# A minibinder at the surface of Era

The starting design is a 67-residue minibinder that lays two helices against the bacterial GTPase Era. All structures and binding effects described here are inferred by computation, not observed in experiments.

Target sequence: MPLKNLLMSLKLDKISKSNIVVSIIGPSNSGKSTLLNKILGEKVSIVSRKVQTTRMGLRGILNNNKTQIIFIDTPGLFEAKTIFEKAMVENAFANLNDADLIYFLIDGSRKLSDFDKKVLKYFKNFKKEAFLIINKIDLIEKKQLLEITNIINSYFSFKKTFYISAKNKEGIDDLLLETNHEADCEGWLYPEDQYTNLQSAILCEEITREKIFNHVHEEVPYGSIVKTDSWSDKKKVLKIGQTIYVKKNNHKGIILGKEGSKIKEIGTASRIDLEKIFNKKIFLSLDVKVDKNWDKDPKYFNRLGLEVKKR

Starting binder sequence: SVEYYKRQLAEADEAYDREFDRLEAEFDAAGEGNPVKQFEILQQARMLNFGTAQKKKAIRRKLKAAQ

Predicted complex (target, then binder):
Amino acid sequence: MPLKNLLMSLKLDKISKSNIVVSIIGPSNSGKSTLLNKILGEKVSIVSRKVQTTRMGLRGILNNNKTQIIFIDTPGLFEAKTIFEKAMVENAFANLNDADLIYFLIDGSRKLSDFDKKVLKYFKNFKKEAFLIINKIDLIEKKQLLEITNIINSYFSFKKTFYISAKNKEGIDDLLLETNHEADCEGWLYPEDQYTNLQSAILCEEITREKIFNHVHEEVPYGSIVKTDSWSDKKKVLKIGQTIYVKKNNHKGIILGKEGSKIKEIGTASRIDLEKIFNKKIFLSLDVKVDKNWDKDPKYFNRLGLEVKKR
Amino acid sequence: SVEYYKRQLAEADEAYDREFDRLEAEFDAAGEGNPVKQFEILQQARMLNFGTAQKKKAIRRKLKAAQ
Repeated sequence: MPLKNLLMSLKLDKISKSNIVVSIIGPSNSGKSTLLNKILGEKVSIVSRKVQTTRMGLRGILNNNKTQIIFIDTPGLFEAKTIFEKAMVENAFANLNDADLIYFLIDGSRKLSDFDKKVLKYFKNFKKEAFLIINKIDLIEKKQLLEITNIINSYFSFKKTFYISAKNKEGIDDLLLETNHEADCEGWLYPEDQYTNLQSAILCEEITREKIFNHVHEEVPYGSIVKTDSWSDKKKVLKIGQTIYVKKNNHKGIILGKEGSKIKEIGTASRIDLEKIFNKKIFLSLDVKVDKNWDKDPKYFNRLGLEVKKR
Repeated sequence: SVEYYKRQLAEADEAYDREFDRLEAEFDAAGEGNPVKQFEILQQARMLNFGTAQKKKAIRRKLKAAQ
């Protein structure tokens, strides 16, 4: 029943948990990547995968107490170097509709370009909440900060203005606190990293157990359990280590087969299915061990402590 | 109107609960003998969560504008 418990944990907790989807936009030299890396390096519980329901890529997830902040890319808006056609600008802003809140990030040490001013003017028609974030305050005087703030606010009325140094990690905690206040109580959309890895590990165990049933007969499959011992997810290859526990030495021999022939068949069949499911190359390592009492030991049924990367 | 959007939020919650119950029933029907199906249902539950949250956020923005 471990997958049933995981299903029930996915049910939205719309009473006590909140989420907010954030897009960070700004000129290429504004420090977007530096800011995101500082945010995610401080309080990251999950850094994963493309968001399956949006046109924009997932950049990272920060779980902070009751609030899940989901950072996404918004390609196209600052990528062009030419004057926007009306239709191109409308399409770029349509891509921002997936975000609940915009971080508009500006390098405070530099003057606004004519292109930046045009983007700000088009922002007037945008219906999303936006924070103005003036970065690199460590390089500039307070008078200069006020001047650029006044200029920027003459183009668009931001909900709040923040002065930060992403490099020195100044002002980020206040930014995140105010971001949490903007979140809706609609639950967490992404599970914690531990639960995501547990879900994948459980699936892999059940796939291998199915292949044991298909390749080994009689009572031997019923006297066995599969445990995932290691998990290493790389861009093009997923490396998985598993141990098959059996109750008796003769069952171990049956699962191994002559010169390891049976366990090789089981491993190949399991790897093929896993490659379809994960759509990537799988390196699967199987071992067999005897434990007479595995079915009476809670450690084989407690999956909350599964470590990602354990060999 | 305000009452219209409040009703739409309640309907979205009711639709979510019905769809989640349907997924749970499908999960139970698949049983432990079909872990690939059970995993697919977990992914459908994640998609349901995201879609419901996005729908309700859009309604909340309209509700806020009506106030």

In binder helix 1, Phe20 and Phe27 cover the target's Leu7, while Glu24 and Asp28 form salt bridges with its Lys4. Binder helix 2 runs past the target's Leu10 and Leu189 toward its acidic Asp100 and Glu186.

## Charged positions on helix 2

Q: Binder Arg60 forms a salt bridge with target Glu186. Would one expect Arg60→Lys to bind less well than the starting design?

A: No, comparable binding is expected, and the starting design stays. The pose shifts and binder Phe39 leaves target Leu203, but Lys60 keeps the bridge, suggesting that either positive side chain serves.

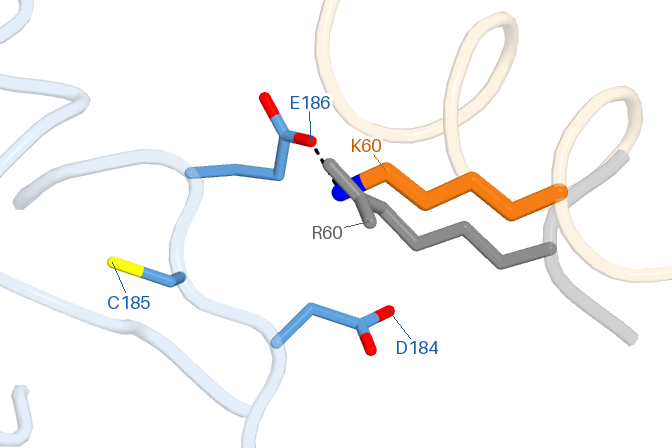
Arg60→Lys near target Asp184, Cys185 and Glu186, with the old side chain gray, the new one orange and target residues blue. Only one of the repeated predictions is pictured each time, with dashes for its possible hydrogen bonds; the description keeps to bonds found in a majority of the models.

Q: Binder Arg46 rests against target Leu10. How would a design carrying Arg46→Glu fare?

A: Likely better, and it becomes the best design so far. Glu46 touches target Tyr190 as well as Leu10. Binder Asn49 gains contact with target Leu189, and binder Phe50 with target Val21, while binder Gln54 hydrogen-bonds to the backbone of target Asp98. A negative charge may suit a neighborhood that includes target Arg49 and Arg55, although no salt bridge appears.

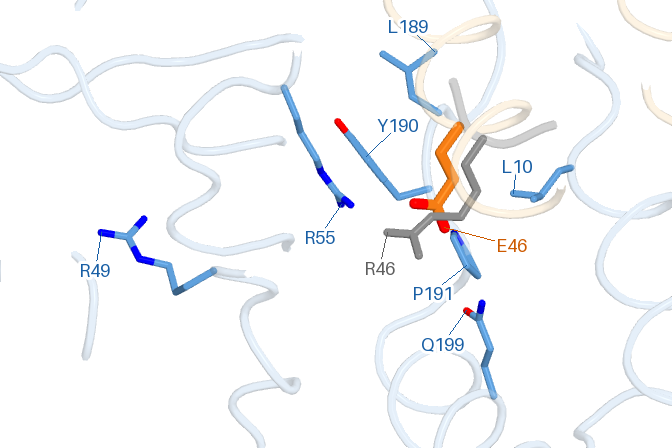
Arg46→Glu among target Leu10, Arg49, Arg55 and Tyr190.

Q: With Glu46 carried forward, binder Lys57 forms a salt bridge with the target's Asp100, hydrogen-bonds to its Asn19 and touches its Asp184 and Glu186. Is Lys57→Tyr predicted to bind less well?

A: Yes, predicted binding is far worse, so lysine stays. In a shifted pose, Tyr57 only grazes target Ala99, and binder Gln54 loses a hydrogen bond to target Asp100. The neutral ring apparently cannot replace lysine's polar contacts in this acidic patch.

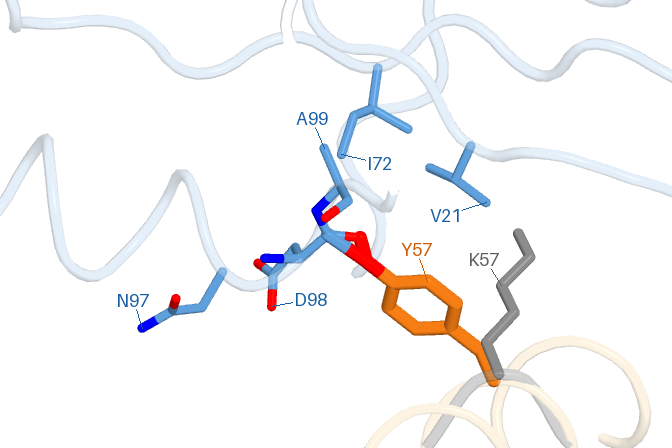
Lys57→Tyr near target Val21, Asp98 and Ala99, with the old binder overlaid on the new pose.

Q: In the best design so far, binder Arg61 lies near the like charge of target Lys128. Is Arg61→Gln harmful or helpful to the complex?

A: Neither; the prediction is roughly neutral, and the replacement is not kept. Gln61 has no stable target contact, so any relief from repulsion seems to count for little here.

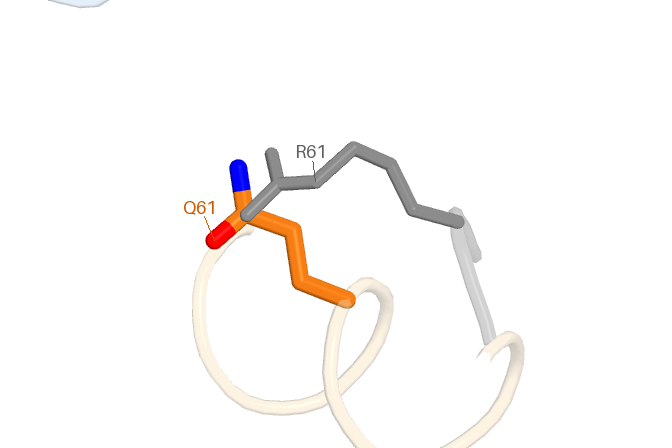
Arg61→Gln, with no target residue near enough to be drawn.

## The central face of helix 2

Q: Binder Phe50 nestles against target Val21, Met56 and Leu189. Does Phe50→Tyr improve recognition of the target?

A: No; predicted recognition is about the same, and Phe50 stays. Of those partners, Tyr50 keeps only Leu189, which suggests that the others are dispensable at this position.

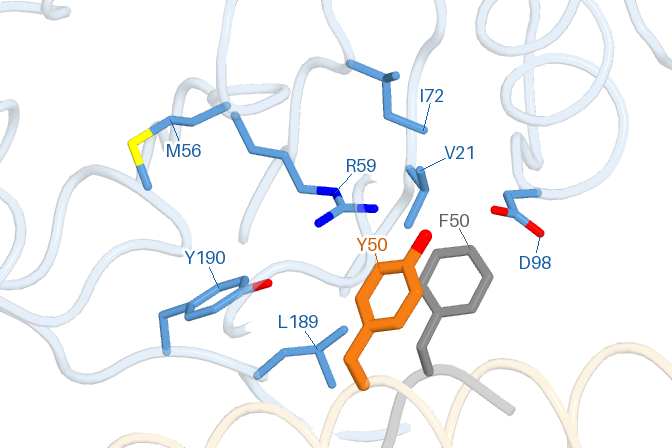
Phe50→Tyr beside target Val21, Met56 and Leu189.

Q: Binder Asn49 hydrogen-bonds to the backbone of target Leu10 and touches target Leu12 and Leu189. Would one expect Asn49→Ala to bind less well than the best design so far?

A: Yes, weaker binding is expected, and Asn49 stays. Ala49 hardly reaches those leucines. Binder Tyr16 picks up a hydrogen bond to the target's Leu10 backbone, but binder Asp13 loses its salt bridge with target Lys14. A methyl group probably offers too little, lacking both the reach and the amide of asparagine.

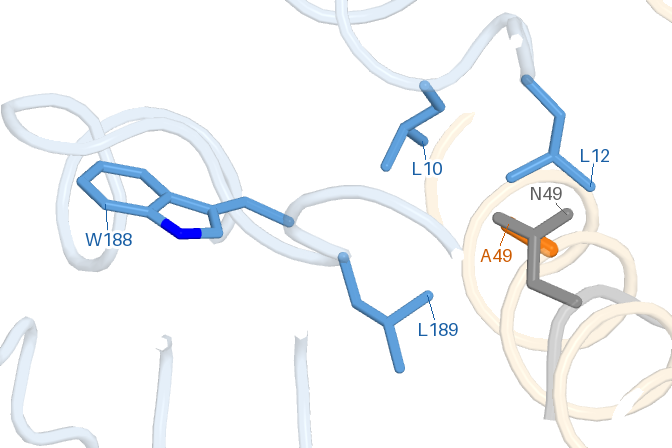
Asn49→Ala near target Leu10, Leu12, Trp188 and Leu189.

Q: Were the binder to carry Phe50→Leu, giving up the ring that meets target Val21, Met56 and Leu189, how would it fare?

A: Likely on par with the best design so far, which stands. Leu50 lies against target Leu189 and Tyr190, though binder Gln54 loses its hydrogen bonds to target Asp98 and Asp100. An aromatic ring appears unnecessary here.

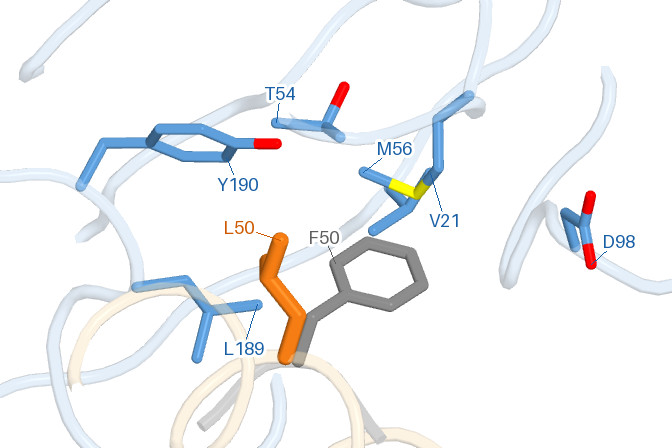
Phe50→Leu among target Val21, Met56, Leu189 and Tyr190.

Q: Binder Lys57 engages target Asn19, Asp100, Asp184 and Glu186. Does the Lys57→Phe design bind less well in the model?

A: Yes, modelled binding is far worse, and the design is dropped. The pose moves, bringing Phe57 against target Val21 and Arg59, while binder Phe50 loses target Val21 and Leu189. New contacts, including a salt bridge from binder Asp17 to target Lys14, seemingly cannot repay the loss of lysine's polar partners.

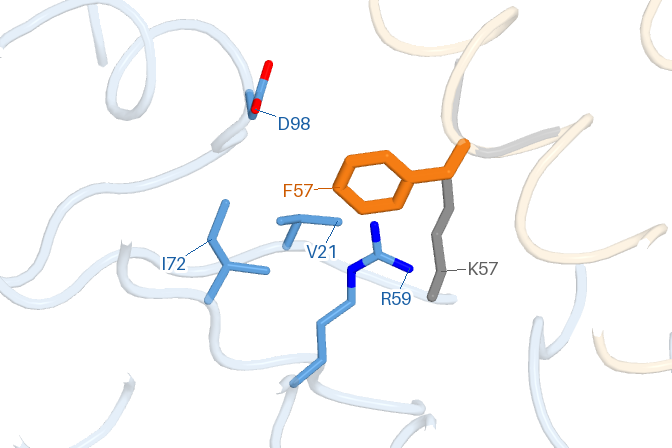
Lys57→Phe near target Val21 and Arg59, with the old binder overlaid on the new pose.

Q: Is Phe50→Ile, where the binder contacts target Val21, Met56 and Leu189, harmful or helpful?

A: Neither; it is computed to be roughly neutral and is not kept. Ile50 touches target Tyr190 instead, and binder Gln54 again loses its hydrogen bonds to target Asp98 and Asp100. The site seems to accept bulky, largely nonpolar side chains of several shapes.

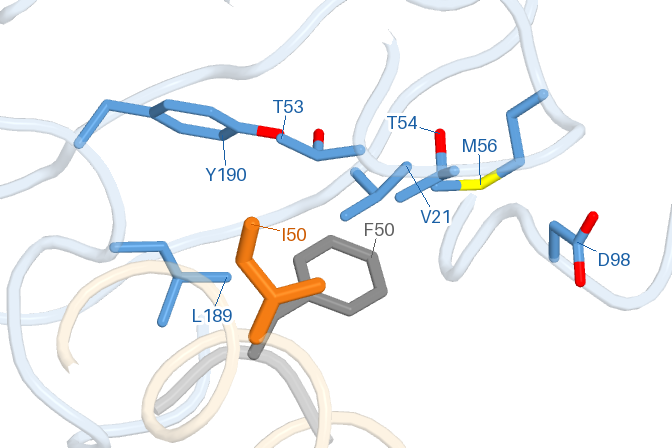
Phe50→Ile near target Val21, Met56, Leu189 and Tyr190.

Q: Binder Lys57 bonds with target Asn19 and Asp100. Does Lys57→Asn improve recognition?

A: No, predicted recognition worsens, so lysine remains. Asn57 hydrogen-bonds to target Asp100 but gives up the salt bridge and the link to target Asn19. The shorter, neutral amide probably does only part of lysine's job.

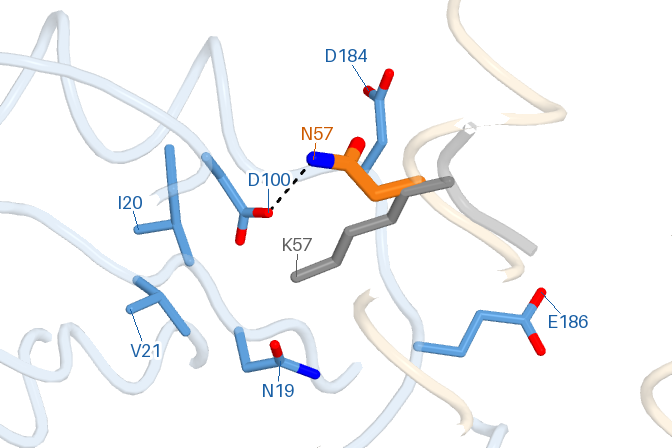
Lys57→Asn among target Asn19, Asp100, Asp184 and Glu186.

## The loop and both helices

Q: Binder loop residue Glu32 brushes target Met1, binder Met47 has no stable target partner, and binder Lys57 holds target Asn19 and Asp100. Would one expect weaker binding from Glu32→Lys, Met47→Ala and Lys57→His together?

A: Yes, weaker binding is expected, and none is kept. In a shifted pose, Lys32 rests on target Met1, Ala47 remains unengaged, and His57 meets target Val21 instead of Asp100. Losing that acidic partner is a plausible cause, but the replacements' effects cannot be separated.

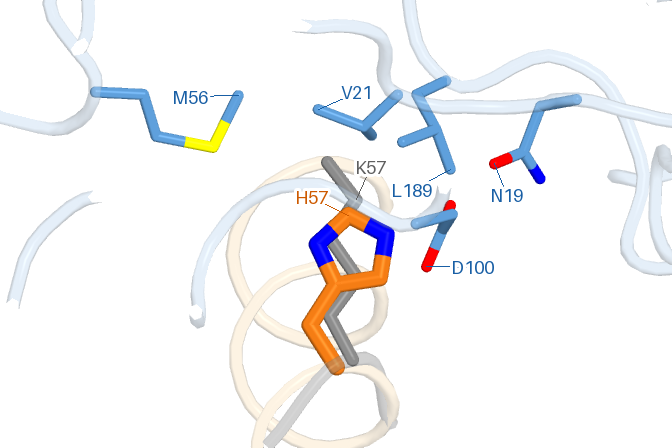
Lys57→His near target Asn19, Val21 and Asp100, with the old binder overlaid on the new pose.

Q: On helix 1, binder Tyr16 touches target Leu12 and hydrogen-bonds to its backbone. How would the binder fare with Tyr16→Trp?

A: Likely better, so Trp16 joins Glu46 in the best design so far. Trp16 lies against target Lys11, and the pose shifts. Binder Pro35, Val36 and Phe39 gain target Trp231, Ser230 and Ser200, respectively, while binder Phe20 leaves target Met8. The broad indole may suit lysine's hydrocarbon stem, or the benefit may come from the repositioning.

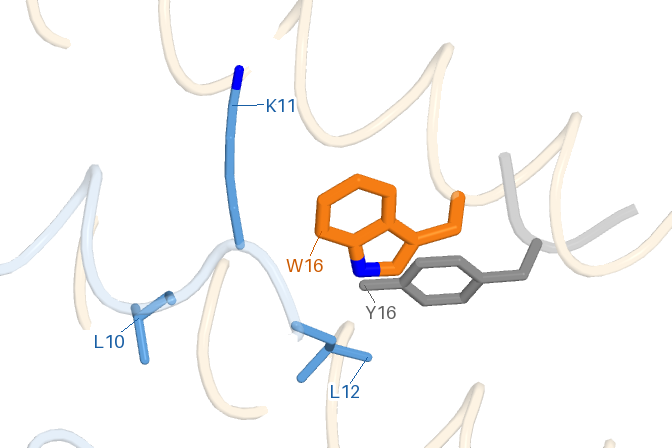
Tyr16→Trp beside target Leu10, Lys11 and Leu12.

## Helix 2 opposite target Asp98 and Asp100

Q: With Trp16 in place, binder Lys57 still bonds with target Asn19 and Asp100 and touches target Asp184. Is a design with only Lys57→His added predicted to bind less well?

A: Yes, predicted binding is far worse, and lysine stays. His57 finds no lasting target contact, the pose shifts, and binder Pro35 and Val36 lose their new partners. Histidine is shorter and usually neutral, which may explain why it misses target Asp100 here.

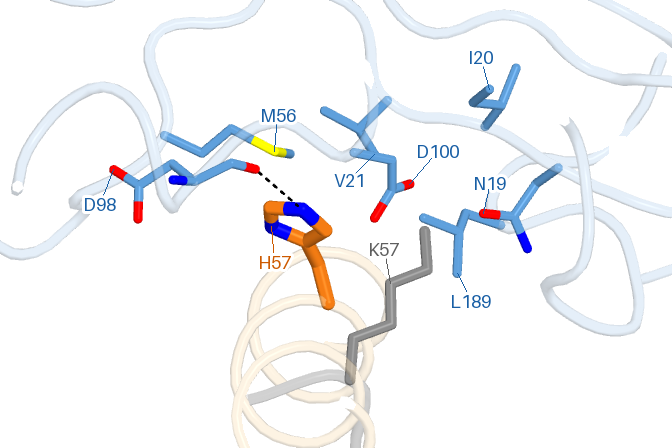
Lys57→His near target Asn19, Val21, Asp98 and Asp100.

Q: Binder Phe50 now contacts target Val21, Arg59, Asp98 and Leu189. Is Phe50→Tyr harmful or helpful in this setting?

A: Neither; the prediction is about even, and Phe50 stays. Tyr50 retains those partners and adds a hydrogen bond to target Asp98, perhaps only offsetting the cost of taking its hydroxyl out of water.

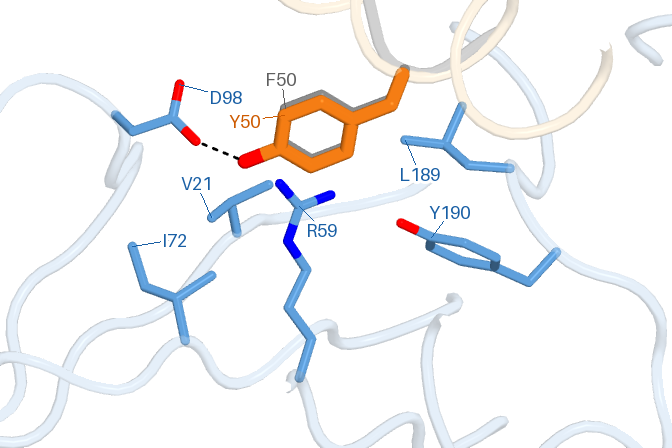
Phe50→Tyr among target Val21, Arg59, Asp98 and Leu189.

Q: Binder Phe50 touches target Val21, Arg59, Asp98 and Leu189, while binder Lys57 and Arg61 both now form salt bridges with target Asp100. Do Phe50→Tyr, Lys57→His and Arg61→Gln together improve recognition?

A: Yes, predicted recognition improves, and all three are kept. The pose shifts, setting Tyr50 against target Trp188, Leu189, Tyr190 and Pro191. His57 touches target Val21 and hydrogen-bonds to target Asp100. Gln61 hydrogen-bonds to target Asp100 and Lys128 and touches target Asn97 and Asp98.

None of these replacements helps when tried singly, so no one of them earns the credit. Together they may allow a pose in which hydrogen bonds take over from the old salt bridges.

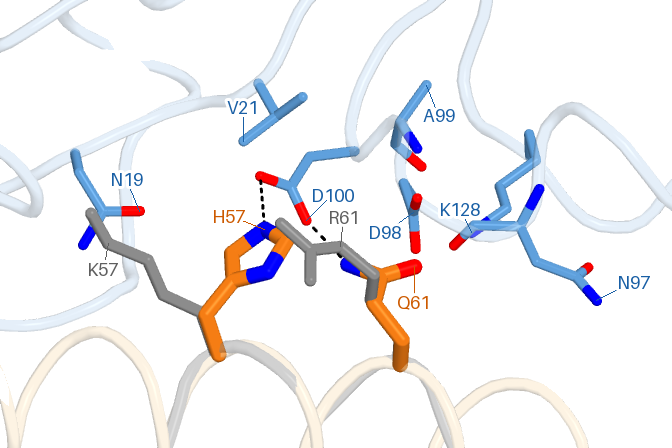
Lys57→His and Arg61→Gln near target Val21, Asn97, Asp98, Asp100 and Lys128, with the old binder overlaid on the new pose.

## The whole interface

The best design overall carries Tyr16→Trp, Arg46→Glu, Phe50→Tyr, Lys57→His and Arg61→Gln. It is predicted to bind far better than the starting design, and its interface is modelled with confidence.

Final binder sequence: SVEYYKRQLAEADEAWDREFDRLEAEFDAAGEGNPVKQFEILQQAEMLNYGTAQKKHAIRQKLKAAQ

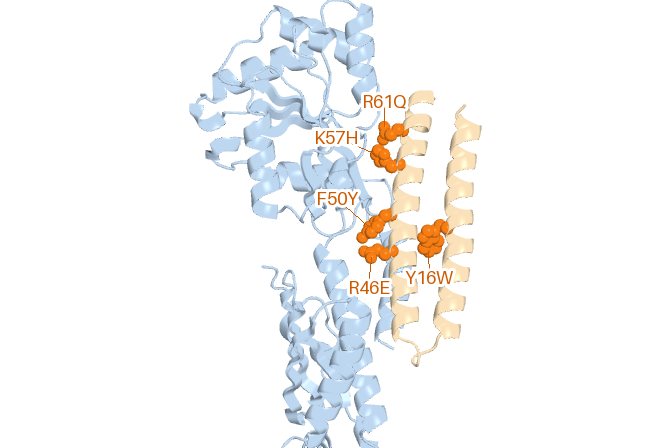
The final complex, with the target pale blue, the binder pale orange and the replaced side chains as orange spheres.

Along the target's N-terminal helix, the favored design keeps hydrophobic Phe20, Phe27 and Leu42 around target Leu7, and acidic Glu24 and Asp28 beside target Lys4, although these binder positions are never varied. The predictions prefer tryptophan to tyrosine at binder position 16, glutamate to arginine at 46, and a hydrogen-bonding asparagine to alanine at 49. Position 50 tolerates several bulky side chains, and 60 accepts arginine or lysine.

Most clearly, the predictions favor polar partners for target Asp100: either binder Lys57, or His57 accompanied by Tyr50 and Gln61, a setting in which binder Lys64 supplies the salt bridge. They disfavor replacing Lys57 alone with tyrosine, phenylalanine, histidine or, less severely, asparagine.